The starting design is a 121-residue nanobody (VHH) for a DUF3499 family protein from Acidimicrobiales, and it has no reliably predicted way of sitting on that target. All structures and binding changes here come from computer modelling of interfaces, not from measurement.

Target, possibly one domain of the protein: MRRSCARPGCGEPAVVTLSYDYRAATVWLEPLAPEAHPMTHDLCERHAARTAPPRGWQLVMGSATPARPEPLLAS

Starting design: QVQLVESGGGMVQPGGSLRLSCAASGFTDSNNPMHWVRRAPGKGPEWVSTIEDNGRYIIYADSVEGRFTISRDNAKNTLYLQMNSLKPEDTALYYCAKDSFVDDGHLRWYWGQGTQVTVSS

Folding the sequences together gives this model.
């Protein structure tokens, strides 16, 4: 099953996984992860390109390393 | 417009219990997860727990697992954190947090002002 962009009403195919971590104050954008995860967002190219992190946070574009929330969430 | 308001904090003795609430309003997407994050004095933010809006996925930080229970009431748009067996190291300002697609395609992150929990004898 193809995964679609998480932005309501978009419908475009997802190509990026967005994850974030409150402890690190960081948003990661990575190539679409092999599996969907409720703690991450799958985004199309257009909406991934428009991602802006919270004020004072970093935006990091990373490797294909898995973007699973447990390693990426502050704890 | 969109708002997160925490409540239920207070002072309690070690071993005691508190229940925190977070009222969410103005959000139109219900699928994004909600979180509890805390900030102890002199320390950076520490993630505590996360729940997906359908309750399908719930996770806790190791330091609180077994003592804290996250839940939500979708009819009231309210997130809860039941805190039992409280310890002095649980002293912190507790925030609820949520990300949402509230603008024209932009994902934004929200948190409230926080509610203070103080555990001391």
């Amino acid at each position: 099953m193809r995964r679609s962009c998480a932005r309501p009403g978009c419908g475009e195919p997802a190509v990026v996984t967005l994850s974030y971590d409150y402890r690190a104050a960081t948003v990661w954008l990575e190539p679409l992860a092999p599996e969907a995860h409720p703690m991450t967002h799958d985004l199309c190219e257009r909406h991934a390109a428009r991602t802006a992190p919270p004020r004072g946070w970093q935006l990091v574009m990373g490797s294909a390393t898995p973007a699973r929330p447990e390693p990426l969430l502050a704890s | 417009q969109v708002q997160l308001v925490e409540s239920g904090g207070g002072m309690v003795q070690p071993g005691g219990s508190l229940r925190l609430s977070c009222a969410a309003s103005g959000f139109t997407d219900s699928n994004n997860p909600m979180h509890w994050v805390r900030r102890a004095p002199g320390k950076g933010p520490e993630w505590v727990s996360t729940i997906e809006d359908n309750g399908r996925y719930i996770i806790y930080a190791d330091s609180v697992e077994g003592r804290f229970t996250i839940s939500r009431d979708n009819a009231k748009n309210t997130l809860y954190l039941q805190m039992n067996s409280l310890k002095p190291e649980d002293t912190a300002l507790y925030y609820c947090a949520k990300d949402s697609f509230v603008d024209d395609g932009h994902l934004r992150w929200y948190w409230g002002q926080g509610t203070q929990v103080t555990v001391s004898s």

Numbering runs sequentially along each chain, not by an antibody scheme. Every swap is in the binder.

## Variant 1: F101->A

F101 lies in CDR3, and without a settled pose its partners are unknown. Is predicted binding lost with F101->A?

Result: Yes, predicted binding declines, and F101 stays. The variant has no dependable pose either, so contacts cannot explain the drop, though alanine offers much less hydrophobic surface to bury.

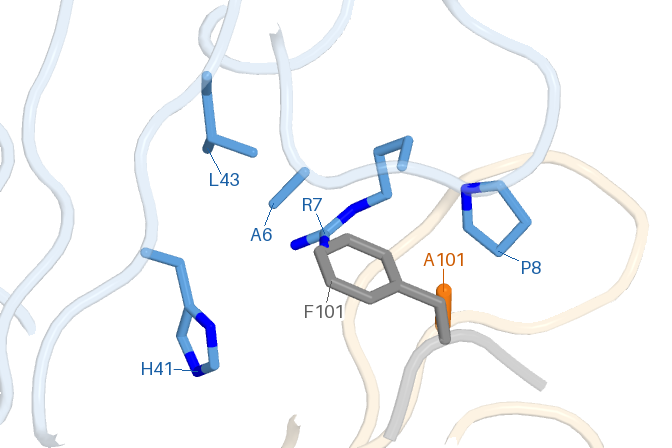
F101->A near target A6, R7, P8, H41 and L43, with the old side chain gray, the new one orange and target residues blue. Here and below, any dashes link polar atoms that lie close in one sampled model; a bond that most other predictions lack is treated as absent in the text.

## Variant 2: L107->W

L107, also in CDR3, likewise has no assignable contacts. Is the L107->W variant predicted to bind less well than the starting design?

Result: No, comparable binding is predicted, and L107 is retained. The larger side chain leaves the nanobody's placement unresolved.

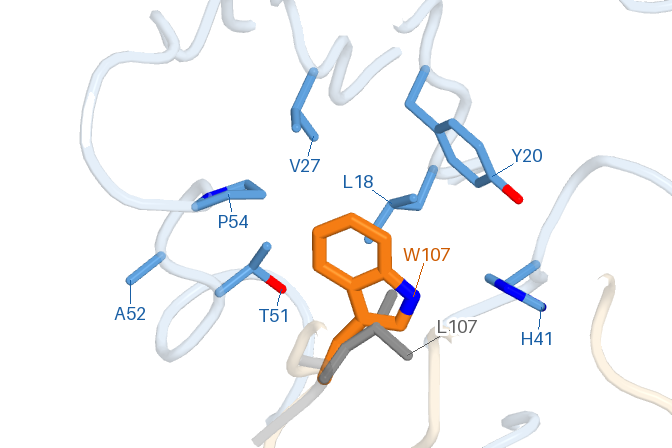
L107->W with target L18, Y20, V27, H41, T51, A52 and P54.

## Variant 3: P33->F

P33 sits in CDR1, its partners also uncertain. What would you expect P33->F to do to the strength of binding, if anything?

Result: It is predicted to strengthen binding greatly, and this becomes the best design so far. A definite pose emerges, with F33 against target Y20, M39 and H41. The phenyl ring probably anchors the binder by covering two aromatic strand residues and a loop methionine, a patch that compact proline is ill suited to fill.

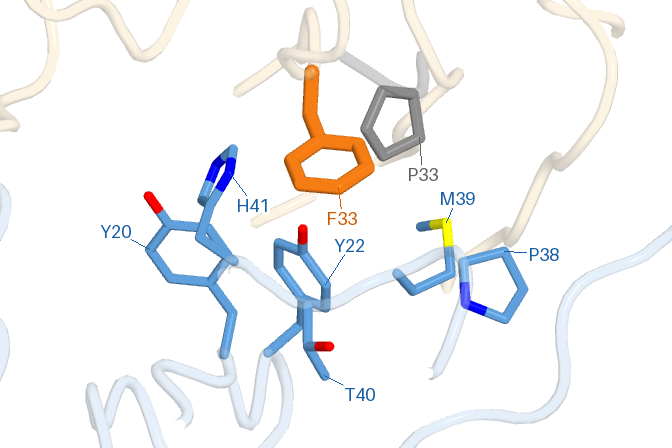
P33->F with target Y20, Y22, P38, M39, T40 and H41.

## Variant 4: W109->F

W109 in CDR3 hydrogen-bonds to target Y20 and rests against Y20, Y22, P54 and W57. What outcome would you predict for complex formation with W109->F?

Result: Complex formation is predicted to be strongly disfavoured, so W109 stays. The binder can no longer be placed reliably. Phenylalanine is smaller and lacks the indole NH, so lost packing, the lost hydrogen bond or both may be responsible.

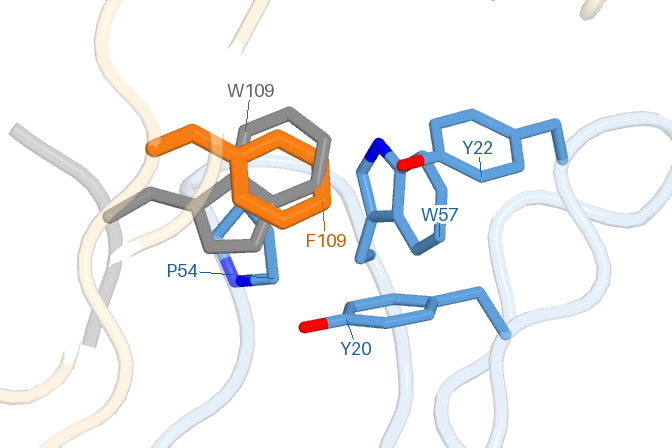
W109->F with target Y20, Y22, P54 and W57.

## Variant 5: H35->R

H35 in CDR1 lies against Y22, in a target helix. Does H35->R improve modelled binding to the target?

Result: No, it makes predicted binding worse, and H35 is kept. R35 hydrogen-bonds to Y22, but the pose shifts. Binder R56 and I58 lose backbone hydrogen bonds with A74 and L72 in the target's tail, and binder Y57 leaves target P71. The long, charged arginine probably cannot fit without displacing the binder.

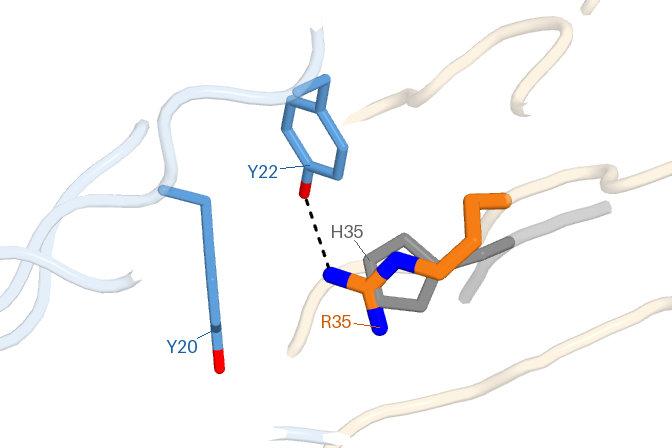
H35->R with target Y20 and Y22.

## Variant 6: N32->Q

N32 in CDR1 only grazes target H41. Can the N32->Q variant be expected to out-bind the best design so far?

Result: No, it is predicted to fall far short, and N32 stays. Q32 makes no lasting contact with the target. So small a contact change does not explain so large a drop, although the extra methylene might disturb the loop beside binder F33.

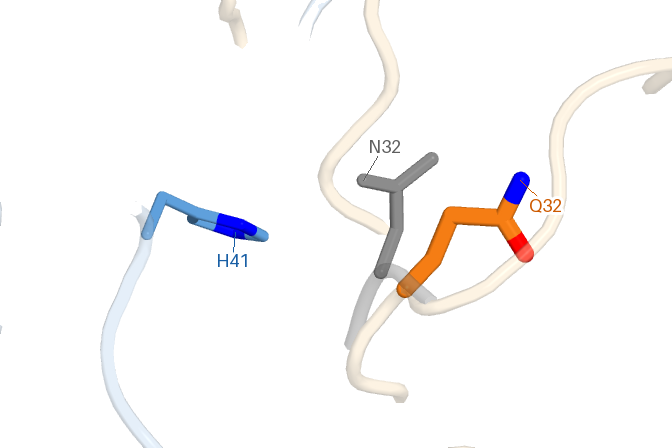
N32->Q with target H41.

## Variant 7: F33->H

F33 in CDR1 covers target Y20, M39 and H41. Is predicted binding lost with F33->H?

Result: Yes, modelled binding declines, so F33 remains. H33 keeps Y20 and M39 but loses H41. Binder E52 now meets target P38 and M39, and binder Y57 meets target H37, while the tail contacts of binder R56, Y57 and I58 disappear. The smaller, more polar ring probably covers this patch less well.

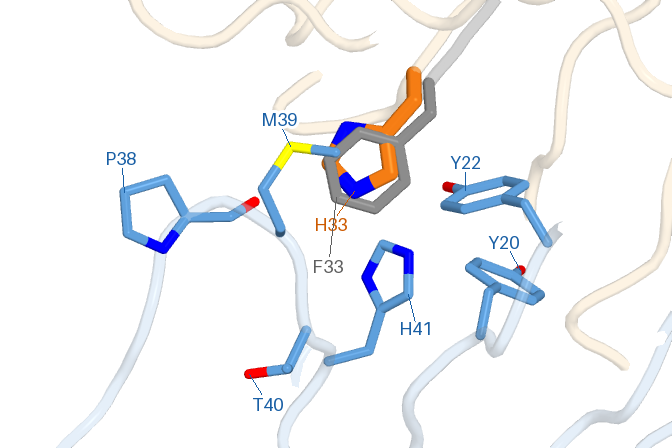
F33->H with target Y20, Y22, P38, M39, T40 and H41.

## Variant 8: E52->N

E52 in CDR2 has no consistent partner in the best design so far. Is the E52->N variant predicted to bind the target less well?

Result: No; better binding is predicted, and the swap is carried forward alongside F33. N52 hydrogen-bonds to the backbone of target P38 and leans on M39, while binder F33 gains contact with target T40. An amide can donate a hydrogen bond to a backbone carbonyl, which a charged carboxylate cannot, and this plausibly secures the target loop.

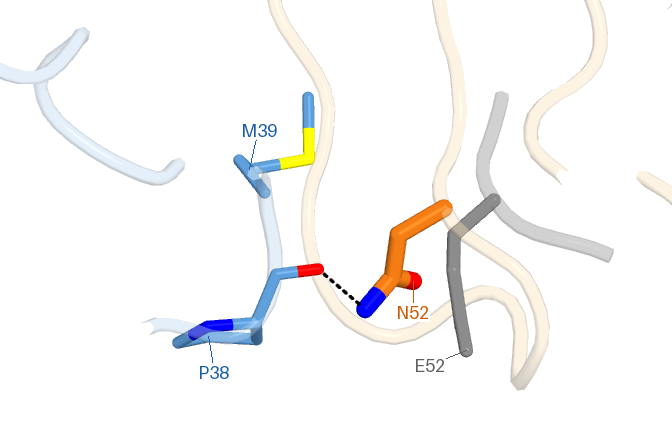
E52->N with target P38 and M39.

## Variant 9: H106->G

H106 in CDR3 rests on R50, in a target helix. What, if anything, would you expect H106->G to do to binding strength?

Result: It is expected to strengthen binding, and G106 joins F33 and N52 in the best design so far. Glycine merely brushes target H47, R50 and T51. However, binder D103 and L107 gain backbone hydrogen bonds to target R7 and T51 respectively, while binder F101 leaves target P8. Removing the side chain may give CDR3 the room or flexibility to settle against the target.

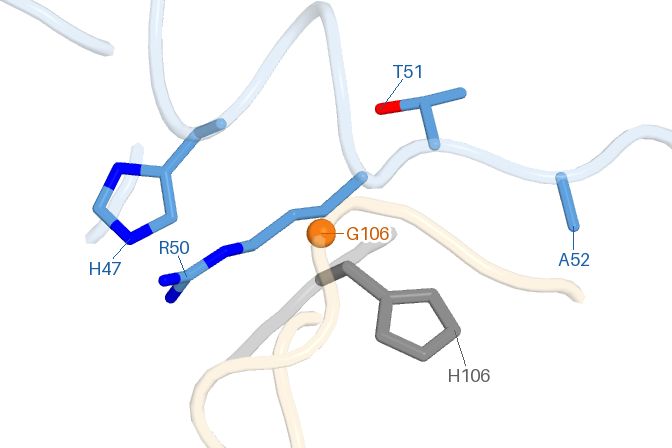
H106->G with target H47, R50, T51 and A52.

## Variant 10: I58->T

I58 in CDR2 holds no stable target contact in the current design. How do you predict I58->T affects complex formation?

Result: It is predicted to leave complex formation essentially unaffected, and I58 stays. T58 finds no regular partner either, which probably explains why a smaller, more polar side chain matters little.

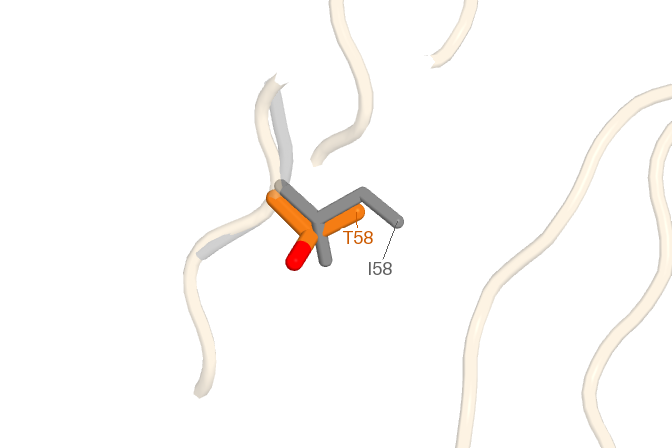
I58->T, with no target residue near enough to be drawn.

## Variant 11: D104->N

D104 in CDR3 forms salt bridges with target R7 and R46, a hydrogen bond to H47 and a backbone hydrogen bond to R50. Does D104->N improve modelled binding?

Result: No, it is roughly neutral in the prediction, and D104 is kept. N104 retains only a glancing contact with R50, so the contacts alone would suggest a loss. Perhaps the salt bridges earn little more than it costs to draw their charges out of water.

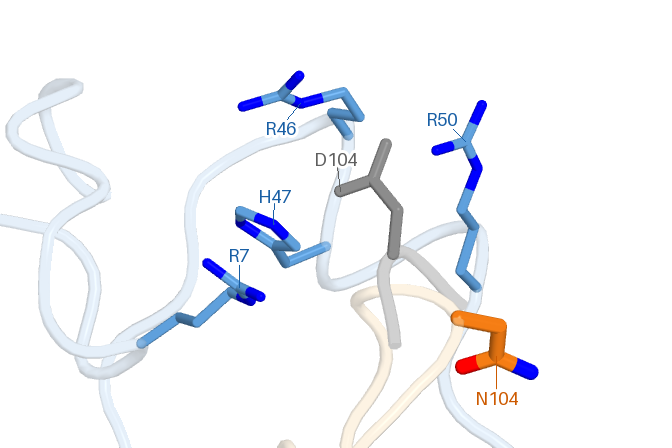
D104->N with target R7, R46, H47 and R50.

## Variant 12: D104->Y

The same aspartate engages target R7, R46, H47 and R50. Can the D104->Y variant be expected to out-bind the best design so far?

Result: No, the prediction is about a tie, and D104 again stays. Y104 only skims R7 and R50, and the backbone hydrogen bonds from binder D103 and L107 to target R7 and T51 vanish. With two unlike replacements tolerated, the charge appears dispensable. Those two backbone bonds are also unlikely to be the whole explanation for the benefit of G106.

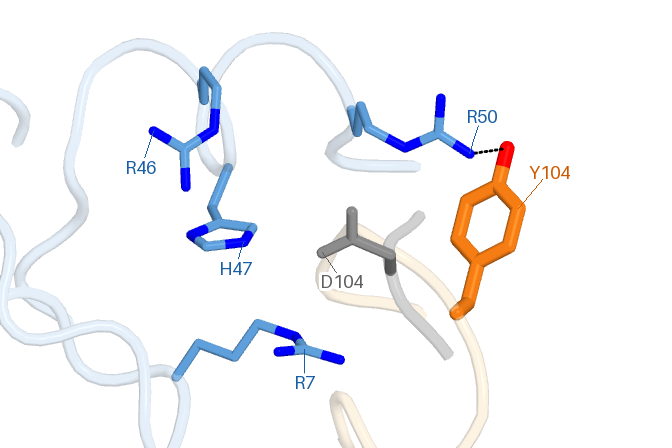
D104->Y with target R7, R46, H47 and R50.

## Variant 13: F33->H with N52 and G106

Binder F33 now contacts target Y20, M39, T40 and H41. Is modelled binding lost with F33->H in this setting?

Result: Yes, predicted binding declines sharply, and F33 is retained. H33 lies against Y20 and M39 and hydrogen-bonds to the M39 backbone, but gives up T40 and H41. Binder N52 loses its hold on target P38 and M39, and binder Y60 loses a backbone hydrogen bond to target R23. The penalty may be larger this time because N52 depends on phenylalanine to position its partners.

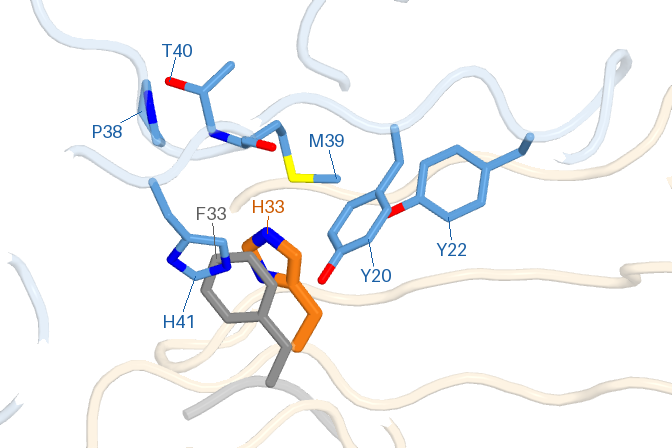
F33->H with target Y20, Y22 and P38 through H41.

## Variant 14: Y57->T

Y57 in CDR2 lies against target P38 and M39. Is the Y57->T variant predicted to show weaker binding than the best design so far?

Result: No, comparable binding is expected, and Y57 stays. T57 keeps M39 but not P38, and the backbone bond from binder Y60 to target R23 is lost. A small side chain apparently supplies enough packing here.

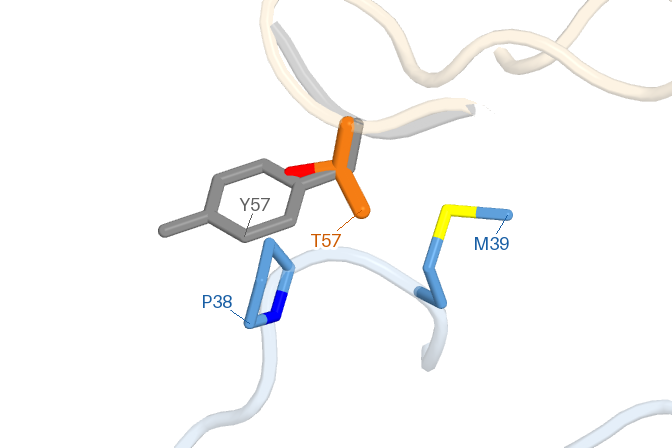
Y57->T with target P38 and M39.

## Variant 15: G105->W

G105 in CDR3 makes only light contact with target R50. What effect, if any, would you expect G105->W to have on binding strength?

Result: Probably none, by the prediction, so G105 is kept. Despite its size, W105 just brushes target H47 and R50, suggesting that the ring points mostly into solvent.

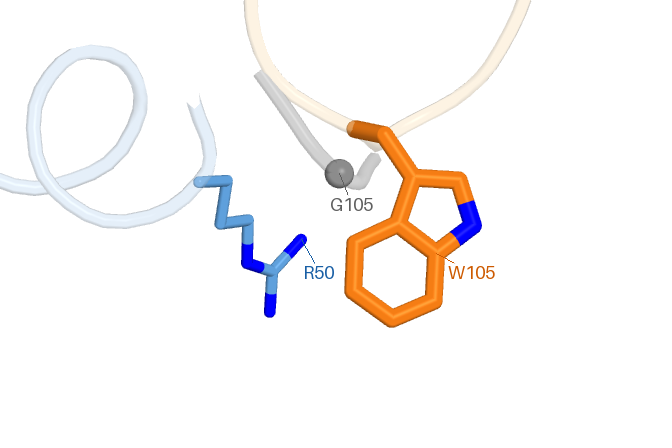
G105->W with target R50.

## Variant 16: G106->L

G106 in CDR3 lightly touches target H47, R50 and T51. What do you predict for complex formation with G106->L?

Result: Complex formation is predicted to be disfavoured, and G106 stays. L106 rests on R50 and binder F101 regains target P8. Meanwhile binder D103 loses its backbone hydrogen bond to target R7, and binder L107 loses those to target T51 and A52. Leucine thus resembles the original histidine, suggesting that bulk here hinders CDR3 from seating closely.

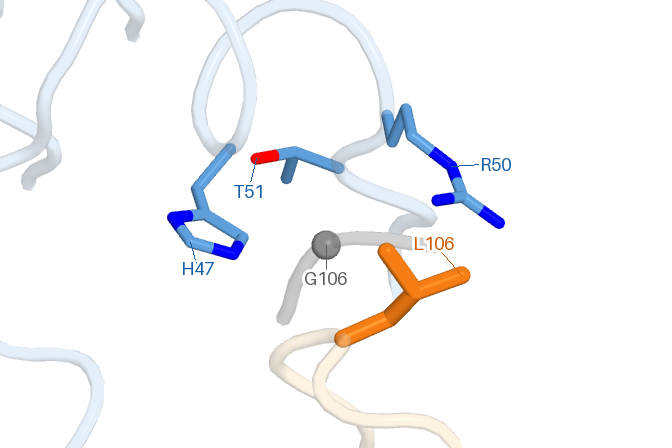
G106->L with target H47, R50 and T51.

## The best design and what the target wants

The best design overall carries P33->F, E52->N and H106->G. It is predicted to bind far better than the start, with a confidently modelled interface.

Its sequence: QVQLVESGGGMVQPGGSLRLSCAASGFTDSNNFMHWVRRAPGKGPEWVSTINDNGRYIIYADSVEGRFTISRDNAKNTLYLQMNSLKPEDTALYYCAKDSFVDDGGLRWYWGQGTQVTVSS

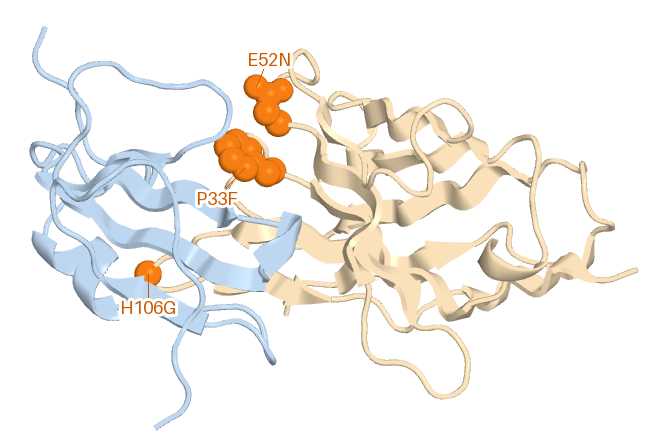
The whole final complex, with the target pale blue, the binder pale orange and the side chains that differ from the start as orange spheres.

The predictions favour a binder that covers the target's Y20, Y22, M39 and H41 with aromatic side chains. Phenylalanine at binder position 33 spans target Y20 and M39 through H41, while tryptophan at 109 hydrogen-bonds to target Y20 and reaches Y22, P54 and W57. Phenylalanine is also preferred to alanine at 101, and in the final model it lies against target A6, R7, L43 and H47.

Around these anchors, the predictions favour modest side chains: asparagine at 52 to bond with the backbone of target P38, histidine at 35 against target Y22, asparagine at 32, and glycine at 106, which seems to let CDR3 settle. They disfavour proline or histidine at 33, a smaller ring at 109, glutamine at 32, arginine at 35, glutamate at 52 and bulk at 106.

Binder positions 57, 58, 104 and 105 tolerate the swaps tried without predicted gain, as does 107 in the unsettled starting design. Even the salt bridges of D104 appear optional, so the predictions put aromatic fit and loop seating ahead of pairing charges with target R7 and R46.